# An antibody Fv against a Streptomyces WXG100 protein

Target, a WXG100 family type VII secretion protein from Streptomyces: MARRQREQADIEGMKASLLRLENVLGRTRQVTTSMRDQANTLGADWTGAAAGDFNAALNAWLDDCATVERQLEIVTERLRKSTGEHARALTGTGDGAGGPTEGKRTG

Starting Fv: VH: EVQLVESGGGLVKPGGSLKLSCAASGFTFSEYAMSWVRQSPEKRLEWVAEVRSDGSRTYYPDTLTGRFTISRDNAKNTLYLEMTSLRSEDTAMYYCASTAPDTDYWGQGTLVTVSA VL: DIVMTQSPSSLAVSVGEKVTMSCRSSQSLQDLFSPGYNLAWFQQKPGQSPKMLIYWASTRYSGVPDRFTGSGSGTDFTLTISSVQAEDLAVYYCKQFYRLITFGGGTKLEIK

Folding the sequences together gives this model.
Amino acid sequence: MARRQREQADIEGMKASLLRLENVLGRTRQVTTSMRDQANTLGADWTGAAAGDFNAALNAWLDDCATVERQLEIVTERLRKSTGEHARALTGTGDGAGGPTEGKRTG
Amino acid sequence: EVQLVESGGGLVKPGGSLKLSCAASGFTFSEYAMSWVRQSPEKRLEWVAEVRSDGSRTYYPDTLTGRFTISRDNAKNTLYLEMTSLRSEDTAMYYCASTAPDTDYWGQGTLVTVSA
Amino acid sequence: DIVMTQSPSSLAVSVGEKVTMSCRSSQSLQDLFSPGYNLAWFQQKPGQSPKMLIYWASTRYSGVPDRFTGSGSGTDFTLTISSVQAEDLAVYYCKQFYRLITFGGGTKLEIK
């Protein structure tokens, strides 16, 4: 009883974490899009060697941000899969019998 | 058992269009991000599209922007790839595959030949 | 895009020999959220779909024989087959999943 209630609470916690990760991803994308737009506006008004160096550095930084965003999406997808597997294992677990945890079957 | 079965390949002329399908079974399709990966006659593998498990986002390599559209229908357990403005360099075997780093689901592929 | 360079492009060995093949990336593949690397190795036998051998650079996929070992870090990765068998005739690909997905050009292994 207490163990199963804790496991169900863990699943709800995993679902809450998924929503927070999706929000972080959305906010990160909004910021990087806005910064890239502002950089383009600055580049239109500011030219020369110093402007070229700044734009290169800013674009390199924005590419790093996109990489972080992508890797957070990978984490989010893995958590979604694990949450579903955990939830199915809980509903398939009988008294003393383990439910299948199936993610590695080959076809 | 896990199965991915691609269909919709064939011979098309340059500038033509095709829509590929991939029927999935044996796993909870809606929990898996899915990709299309193609293999040229020279045996080079190229990832061409990915869609998140819930369909909310898609990804493409920079080299293929605008011509390919991935989508999924989780109610039908089906993945799609719509290809337009086809070129001879798009000739390849097109595989439906799972995306997650720890998962290795692949179909047998469907052949697309683009030739005048 | 992250460029993946494999070497050699082909090699031929006798059954029982050790084989080492290389995969180099244009930038580090160290995962931002774990100590692993975003690198996988695939085997493709003639007429078949690719099959995963190694993920996270060094973790063997389920059912993969112990003779296959992935190693390396940063930008330099190695697949080793400790004692090649006749059924290992294949093309071997590395794949990065650090940013989007790109494959290496492949290493063709032939058996003498």
């Amino acid at each position: 009883m207490a163990r199963r209630q804790r496991e169900q609470a863990d699943i709800e916690g995993m679902k809450a974490s998924l929503l927070r990760l999706e929000n972080v991803l959305g906010r990160t994308r909004q910021v990087t899009t806005s910064m890239r737009d502002q950089a383009n506006t600055l580049g239109a008004d500011w030219t020369g060697a110093a402007a070229g160096d700044f734009n290169a550095a800013l674009n390199a930084w924005l590419d790093d941000c996109a990489t972080v965003e992508r890797q957070l999406e990978i984490v989010t997808e893995r958590l979604r899969k694990s949450t579903g597997e955990h939830a199915r294992a809980l509903t398939g677990t009988g008294d003393g019998a383990g439910g299948p945890t199936e993610g590695k079957r080959t076809g | 058992e896990v199965q991915l079965v691609e269909s919709g390949g064939g011979l098309v002329k340059p500038g033509g269009s095709l829509k590929l399908s991939c029927a999935a079974s044996g796993f909870t399709f809606s929990e898996y991000a899915m990709s299309w990966v193609r293999q040229s006659p020279e045996k080079r593998l190229e990832w061409v599209a990915e869609v998140r498990s819930d369909g909310s986002r898609t990804y493409y390599p920079d080299t293929l922007t605008g011509r390919f559209t991935i989508s999924r229908d989780n109610a039908k357990n089906t993945l799609y790839l719509e290809m337009t403005s086809l070129r001879s360099e798009d000739t390849a075997m097109y595989y439906c595959a799972s995306t997650a780093p720890d998962t290795d689901y692949w179909g047998q592929g469907t052949l697309v030949t683009v030739s005048a | 895009d992250i460029v993946m360079t494999q070497s050699p492009s082909s090699l031929a060995v006798s059954v029982g020999e050790k084989v080492t093949m290389s995969c180099r990336s244009s930038q580090s593949l160290q995962d931002l959220f774990s100590p692993g690397y975003n690198l996988a190795w695939f085997q493709q036998k003639p007429g078949q779909s690719p099959k995963m051998l190694i993920y996270w650079a060094s973790t063997r996929y389920s059912g993969v024989p112990d003779r296959f070992t992935g190693s390396g870090s940063g930008t330099d990765f190695t697949l080793t087959i400790s004692s090649v068998q006749a059924e290992d005739l294949a093309v071997y690909y590395c794949k990065q999943f650090y940013r989007l997905i790109t494959f290496g050009g492949g290493t063709k292994l032939e058996i003498k």

The site is helical and richly charged. The heavy chain faces target E22, E69, E73 and E77, along with R29, R70, R80, K81 and R88. The light chain covers a less charged patch around target T67, V68, Q71 and L72.

Numbering is sequential along each chain. Binder residues are labelled heavy or light, and all others belong to the target. Every structure and binding outcome here is a computed prediction, with no assay behind it. Each variant is built on the best design so far, called the working design, and compared with it.

## Heavy CDR-H3 and CDR-H2

Heavy Y105D replaces a CDR-H3 tyrosine that has no steady target contact. In the working design, it is predicted to leave binding about where it was. The pose shifts, and the aspartate only grazes target R105 and T106. Light R99 gains a salt bridge to D64 while heavy R52 loses one to E22, so gains and losses may cancel. The tyrosine stays.

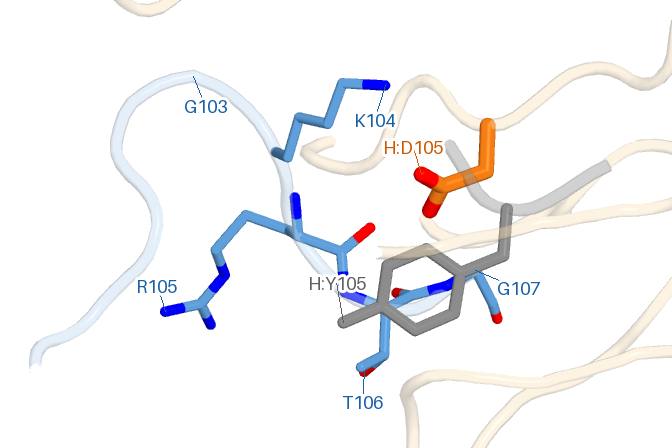
Heavy Y105D near target R105 and T106, with the old side chain gray, the new one orange and target residues blue. Only one of the repeated predictions is pictured each time, with dashes for its possible hydrogen bonds; a bond that most other predictions lack is treated as absent in the text.

Heavy R52Y removes a CDR-H2 arginine that forms salt bridges with target E22 and E77, rests against E73 and lies near R80. The expected effect on affinity is strongly detrimental. The variant cannot be placed reliably on the target, probably because a neutral ring cannot replace a positive charge among glutamates.

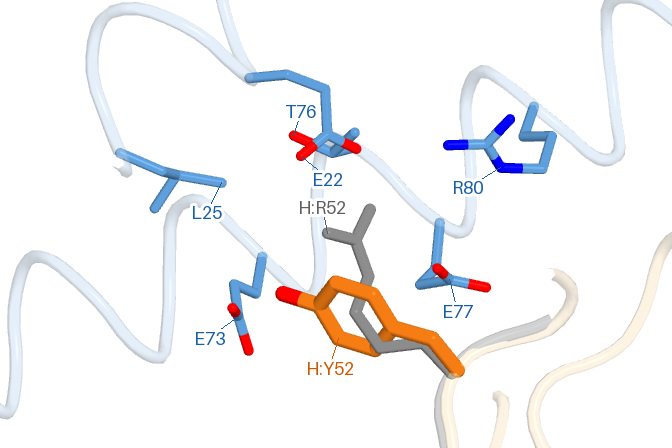
Heavy R52Y laid onto the earlier pose, near target E22, E73 and E77.

Heavy R52N puts a small polar amide in place of the same salt-bridging arginine. This binder is predicted to hold the target less tightly, and its pose is again uncertain. Asparagine can form hydrogen bonds, but likely lacks the charge and reach this position needs.

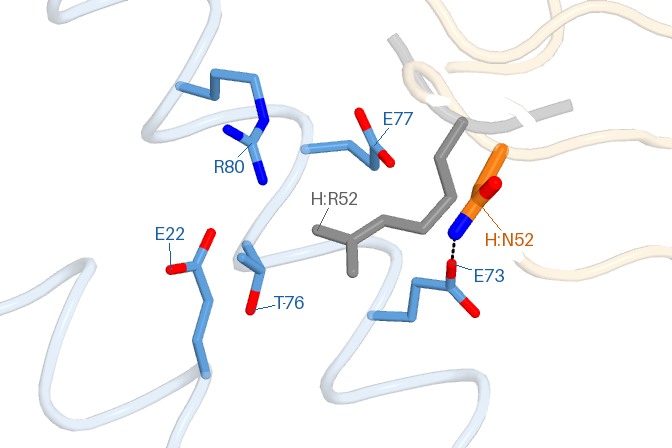
Heavy R52N beside target E22, E73 and E77.

Heavy Y59M changes a CDR-H2 tyrosine that lies against target E73 and hydrogen-bonds to it. The substitution leaves modelled binding essentially unchanged. In a shifted pose, methionine leans on R70 instead, and light F97, R99 and I101 pick up contacts that may offset the lost bond. It is not carried forward.

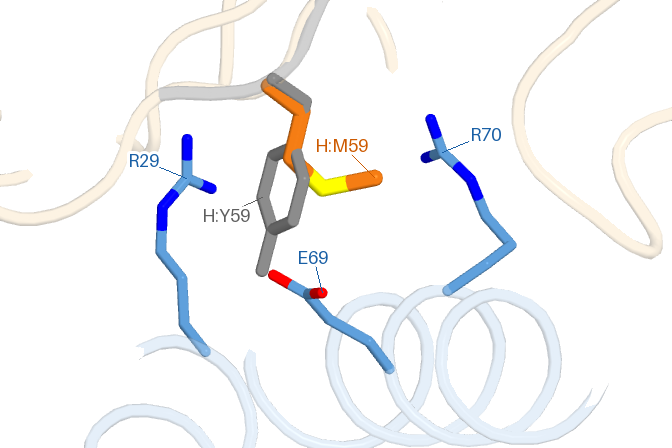
Heavy Y59M near target R29, E69 and R70, with the old binder laid onto the new pose.

Heavy Y59R swaps that tyrosine, the partner of E73, for a positive side chain. The predicted effect on affinity is severely detrimental, and no dependable pose emerges. Arginine could in principle pair with E73, but target R70 is also close and may repel it.

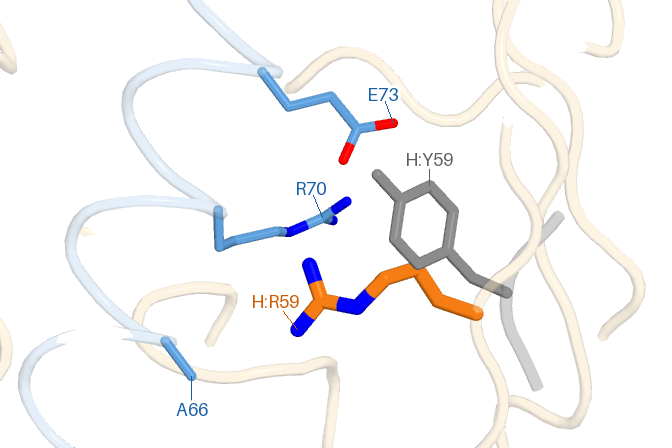
Heavy Y59R with target A66, R70 and E73.

## Charged contacts and combinations across both chains

Heavy D102V replaces the CDR-H3 aspartate that forms a salt bridge with target K81. The resulting binder is expected to bind far less tightly. Its placement is unresolved, but a plausible cause is that nonpolar valine leaves the lysine without its acidic partner.

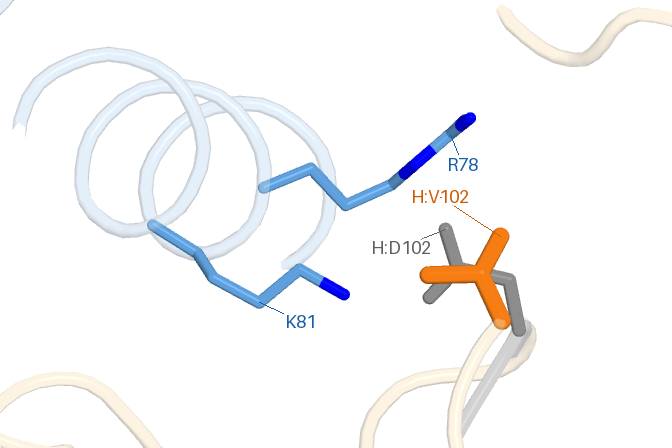
Heavy D102V laid onto the earlier pose, beside target R78 and K81.

The next variant combines heavy R52Y, heavy R57S and light Y98V. Heavy R52 pairs with target E22 and E77, heavy R57 pairs with E69 and touches R29, and light Y98 lies against T67 and Q71. Together the substitutions shift predicted binding very unfavorably, leaving no credible pose. Heavy R52Y is very costly alone, so this says little about the other two.

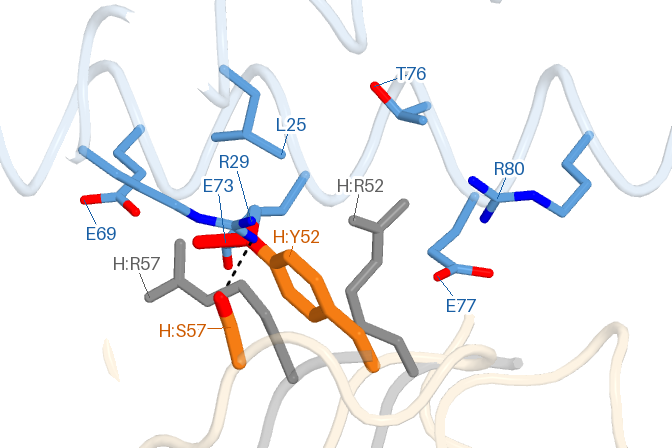
Heavy R52Y and R57S among target R29, E69, E73 and E77.

Heavy E31R reverses the charge of a CDR-H1 residue that forms a salt bridge with target R88. The computed effect on affinity is highly detrimental. No pose can be trusted, but an arginine facing R88, with K81 nearby, probably turns attraction into repulsion.

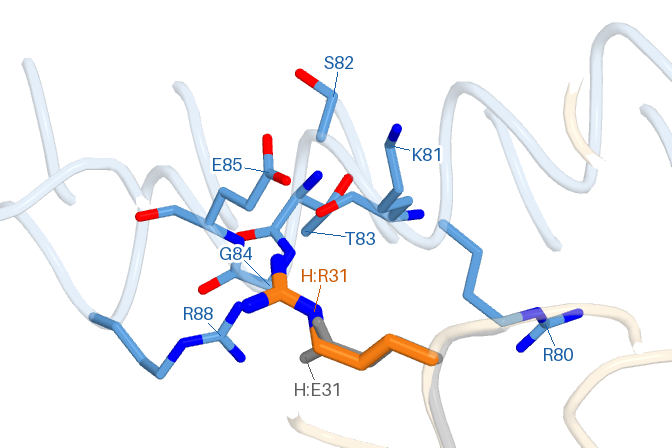
Heavy E31R laid onto the earlier pose, near target K81, E85 and R88.

Heavy S53Y, light F33I and light R99Y come together. The serine hydrogen-bonds to target E77 and R80, the phenylalanine covers Q71, L72 and V75, and the arginine touches T67. This binder is predicted to bind much more weakly and has no well-defined placement. Crowding at heavy 53 or poorer packing at light 33 could contribute, but no substitution can be singled out.

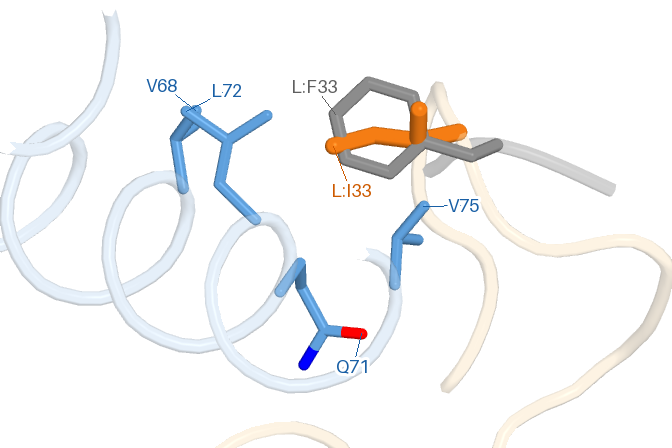
Light F33I against target V68, Q71, L72 and V75.

Another variant joins heavy R57G, light L32I and light Y55H. The arginine contacts target E69 and R29, the leucine contacts V68 and Q71, and the framework tyrosine only brushes K104. The set leaves predicted binding roughly where it was. Glycine hardly reaches R29, isoleucine sits against T67, V68 and Q71, and histidine has no steady contact. These positions may be tolerant, or the effects may cancel. The working design is unchanged.

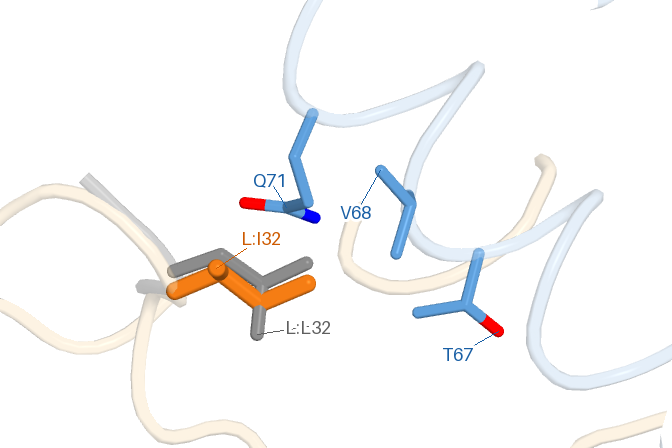
Light L32I with target T67, V68 and Q71.

## Heavy CDR-H2 around target E73

Heavy R52L offers a hydrophobic side chain in place of the arginine that pairs with target E22 and E77. The expected effect on affinity is detrimental, and the pose is uncertain. Aromatic, polar and aliphatic replacements all fall short, which points to the missing charge.

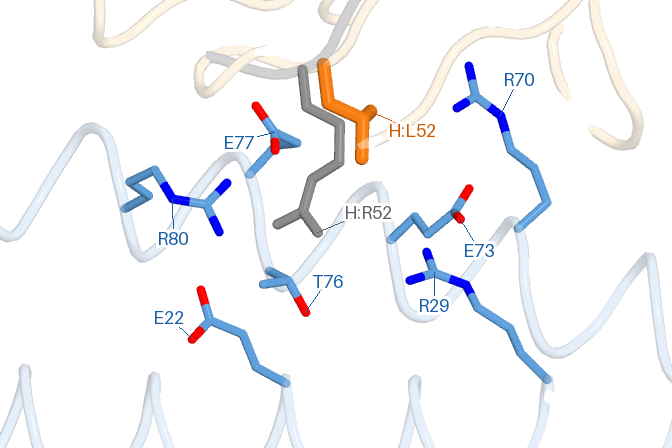
Heavy R52L near target E22, E73 and E77.

Heavy Y59H substitutes a smaller ring for the tyrosine that touches and hydrogen-bonds to target E73. This binder is predicted to bind more tightly and becomes the working design. Histidine keeps both interactions, light L32 gains contact with T67, and heavy E50 moves near the like-charged E73. The compact ring may let the chains settle better, though the contacts do not fully explain the gain.

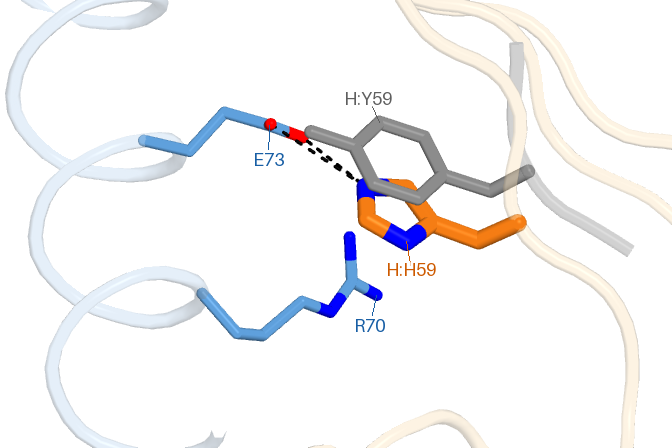
Heavy Y59H beside target R70 and E73.

Heavy R57S, now alone, shortens the arginine that pairs with target E69 and lies against the like-charged R29. In this working design it shifts predicted binding unfavorably. Serine hydrogen-bonds to E73, but the E69 pairing goes, as does a salt bridge that heavy R52 makes with E73 in this background. The new bond seems too little compensation, and the arginine stays.

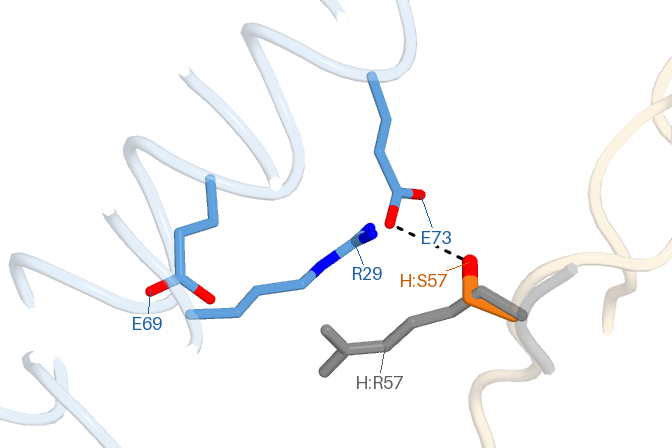
Heavy R57S with target R29, E69 and E73.

## Light CDR-L1 and heavy CDR-H2

Light F33K replaces the CDR-L1 ring that rests on target Q71 and L72. The modelled effect on affinity is sharply detrimental, with no reliable pose. Lysine probably loses the broad nonpolar contact and brings a charge to a patch with no partner for it.

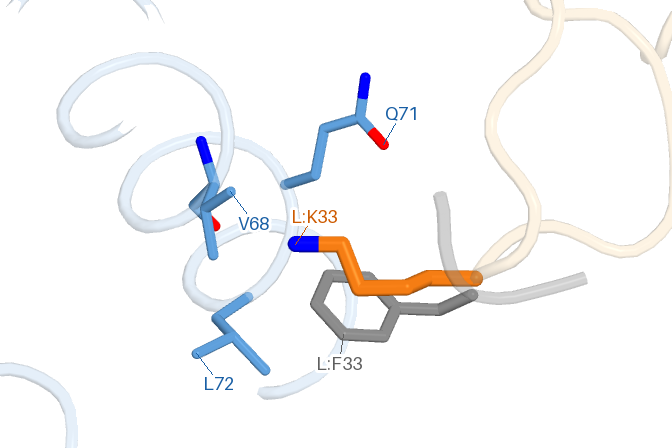
Light F33K laid onto the earlier pose, near target V68, Q71 and L72.

Heavy D54W, light S34E and light G36K are tested together. The aspartate sits near target E22 and E77, which share its charge, while neither light residue has a steady contact. The variant is expected to bind more tightly, and all three substitutions enter the working design.

In a shifted pose, tryptophan spreads across target E22, L25, E73 and T76. Light E34 forms a salt bridge with R78, and light K36 makes no lasting contact. Heavy R52 gives up its salt bridges to E22 and E73. Relief of repulsion, added packing and the new charge pair could each help, but their shares are unknown.

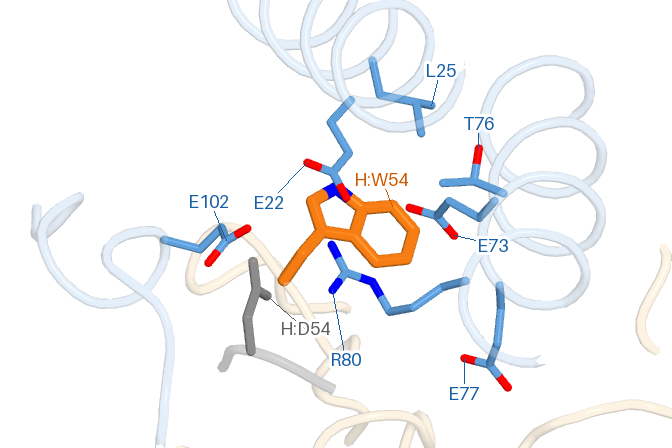
Heavy D54W among target E22, L25, E73 and T76.

Heavy R57S is tried in this new background, where the arginine pairs with target E69 and E73, contacts L25 and still lies against R29. Here it shifts predicted binding favorably and joins the working design. Serine hydrogen-bonds to both R29 and E73, and as the pose moves, heavy T28, S30 and Y32 gain interactions with R88, R80 and K81, respectively.

With heavy W54 alongside, a small residue may ease crowding as well as repulsion from R29. The same substitution can thus have opposite predicted effects as its surroundings change.

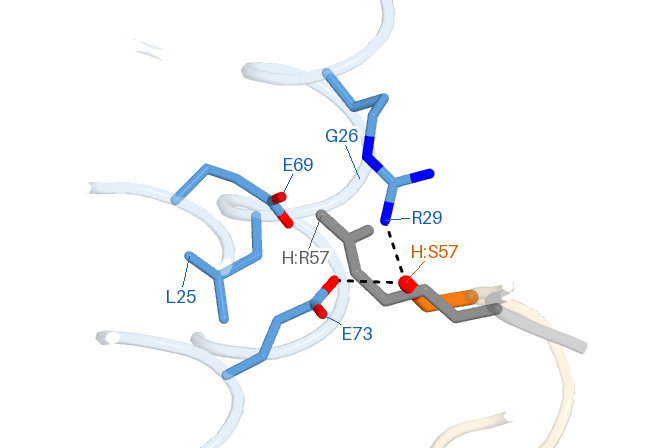
Heavy R57S near target L25, R29, E69 and E73.

Heavy H59Y restores the original tyrosine where histidine now hydrogen-bonds to target R29 and E73 and touches R70. The predicted effect on affinity is detrimental. Tyrosine keeps those bonds and even adds packing, but the pose shifts and heavy R52 lies less closely against E77. The larger ring may disturb its neighbors, so histidine stays.

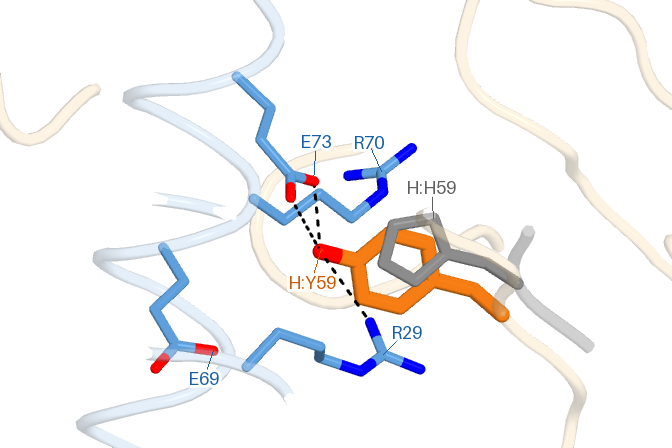
Heavy H59Y with target R29, R70 and E73.

Heavy R52L is revisited with the arginine now touching target E73, pairing with E77 and lying near R70. This binder is expected to bind less tightly. Leucine still rests on E73, but the salt bridge disappears, along with backbone hydrogen bonds from heavy S30 to R80 and heavy A33 to E77. The arginine appears to steady the surrounding interface, and it is retained.

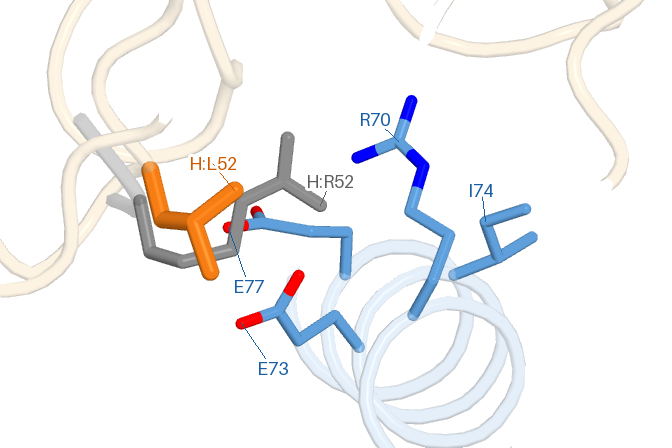
Heavy R52L beside target R70, E73 and E77.

## The whole interface

The best design carries heavy D54W, R57S and Y59H with light S34E and G36K. It is predicted to bind far better than the starting Fv, and its interface is modelled with confidence.

Final sequence: VH: EVQLVESGGGLVKPGGSLKLSCAASGFTFSEYAMSWVRQSPEKRLEWVAEVRSWGSSTHYPDTLTGRFTISRDNAKNTLYLEMTSLRSEDTAMYYCASTAPDTDYWGQGTLVTVSA VL: DIVMTQSPSSLAVSVGEKVTMSCRSSQSLQDLFEPKYNLAWFQQKPGQSPKMLIYWASTRYSGVPDRFTGSGSGTDFTLTISSVQAEDLAVYYCKQFYRLITFGGGTKLEIK

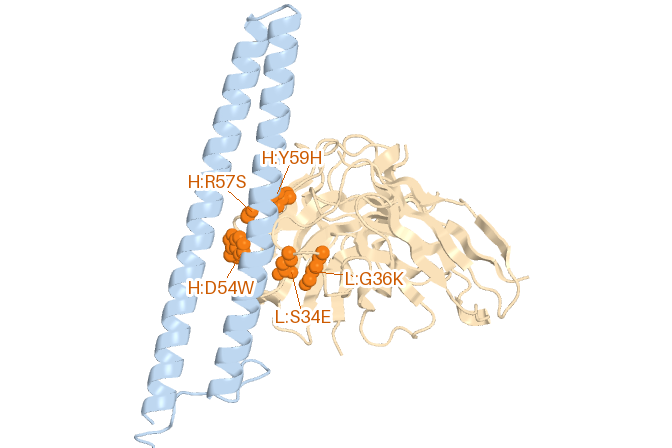
The final complex, with the target pale blue, the binder pale orange and side chains that differ from the start as orange spheres.

The predictions favor a CDR-H2 fitted to target E73 and E77: a positive arginine at heavy 52, hydrogen bonds from heavy S53, and a compact polar ring at heavy 59. They favor serine at heavy 57 only in the background containing heavy W54 and light E34 and K36. Those three are supported as a set, with the tryptophan covering target surface and the glutamate pairing with R78.

Elsewhere, the predictions favor an acid at heavy 31 opposite target R88, and nonpolar side chains at light 32 and 33 over V68, Q71 and L72. Heavy D102 is also worth keeping, although its K81 salt bridge is not among the final contacts. They disfavor neutral replacements at heavy 52, valine at heavy 102, and positive charge at heavy 31, heavy 59 or light 33.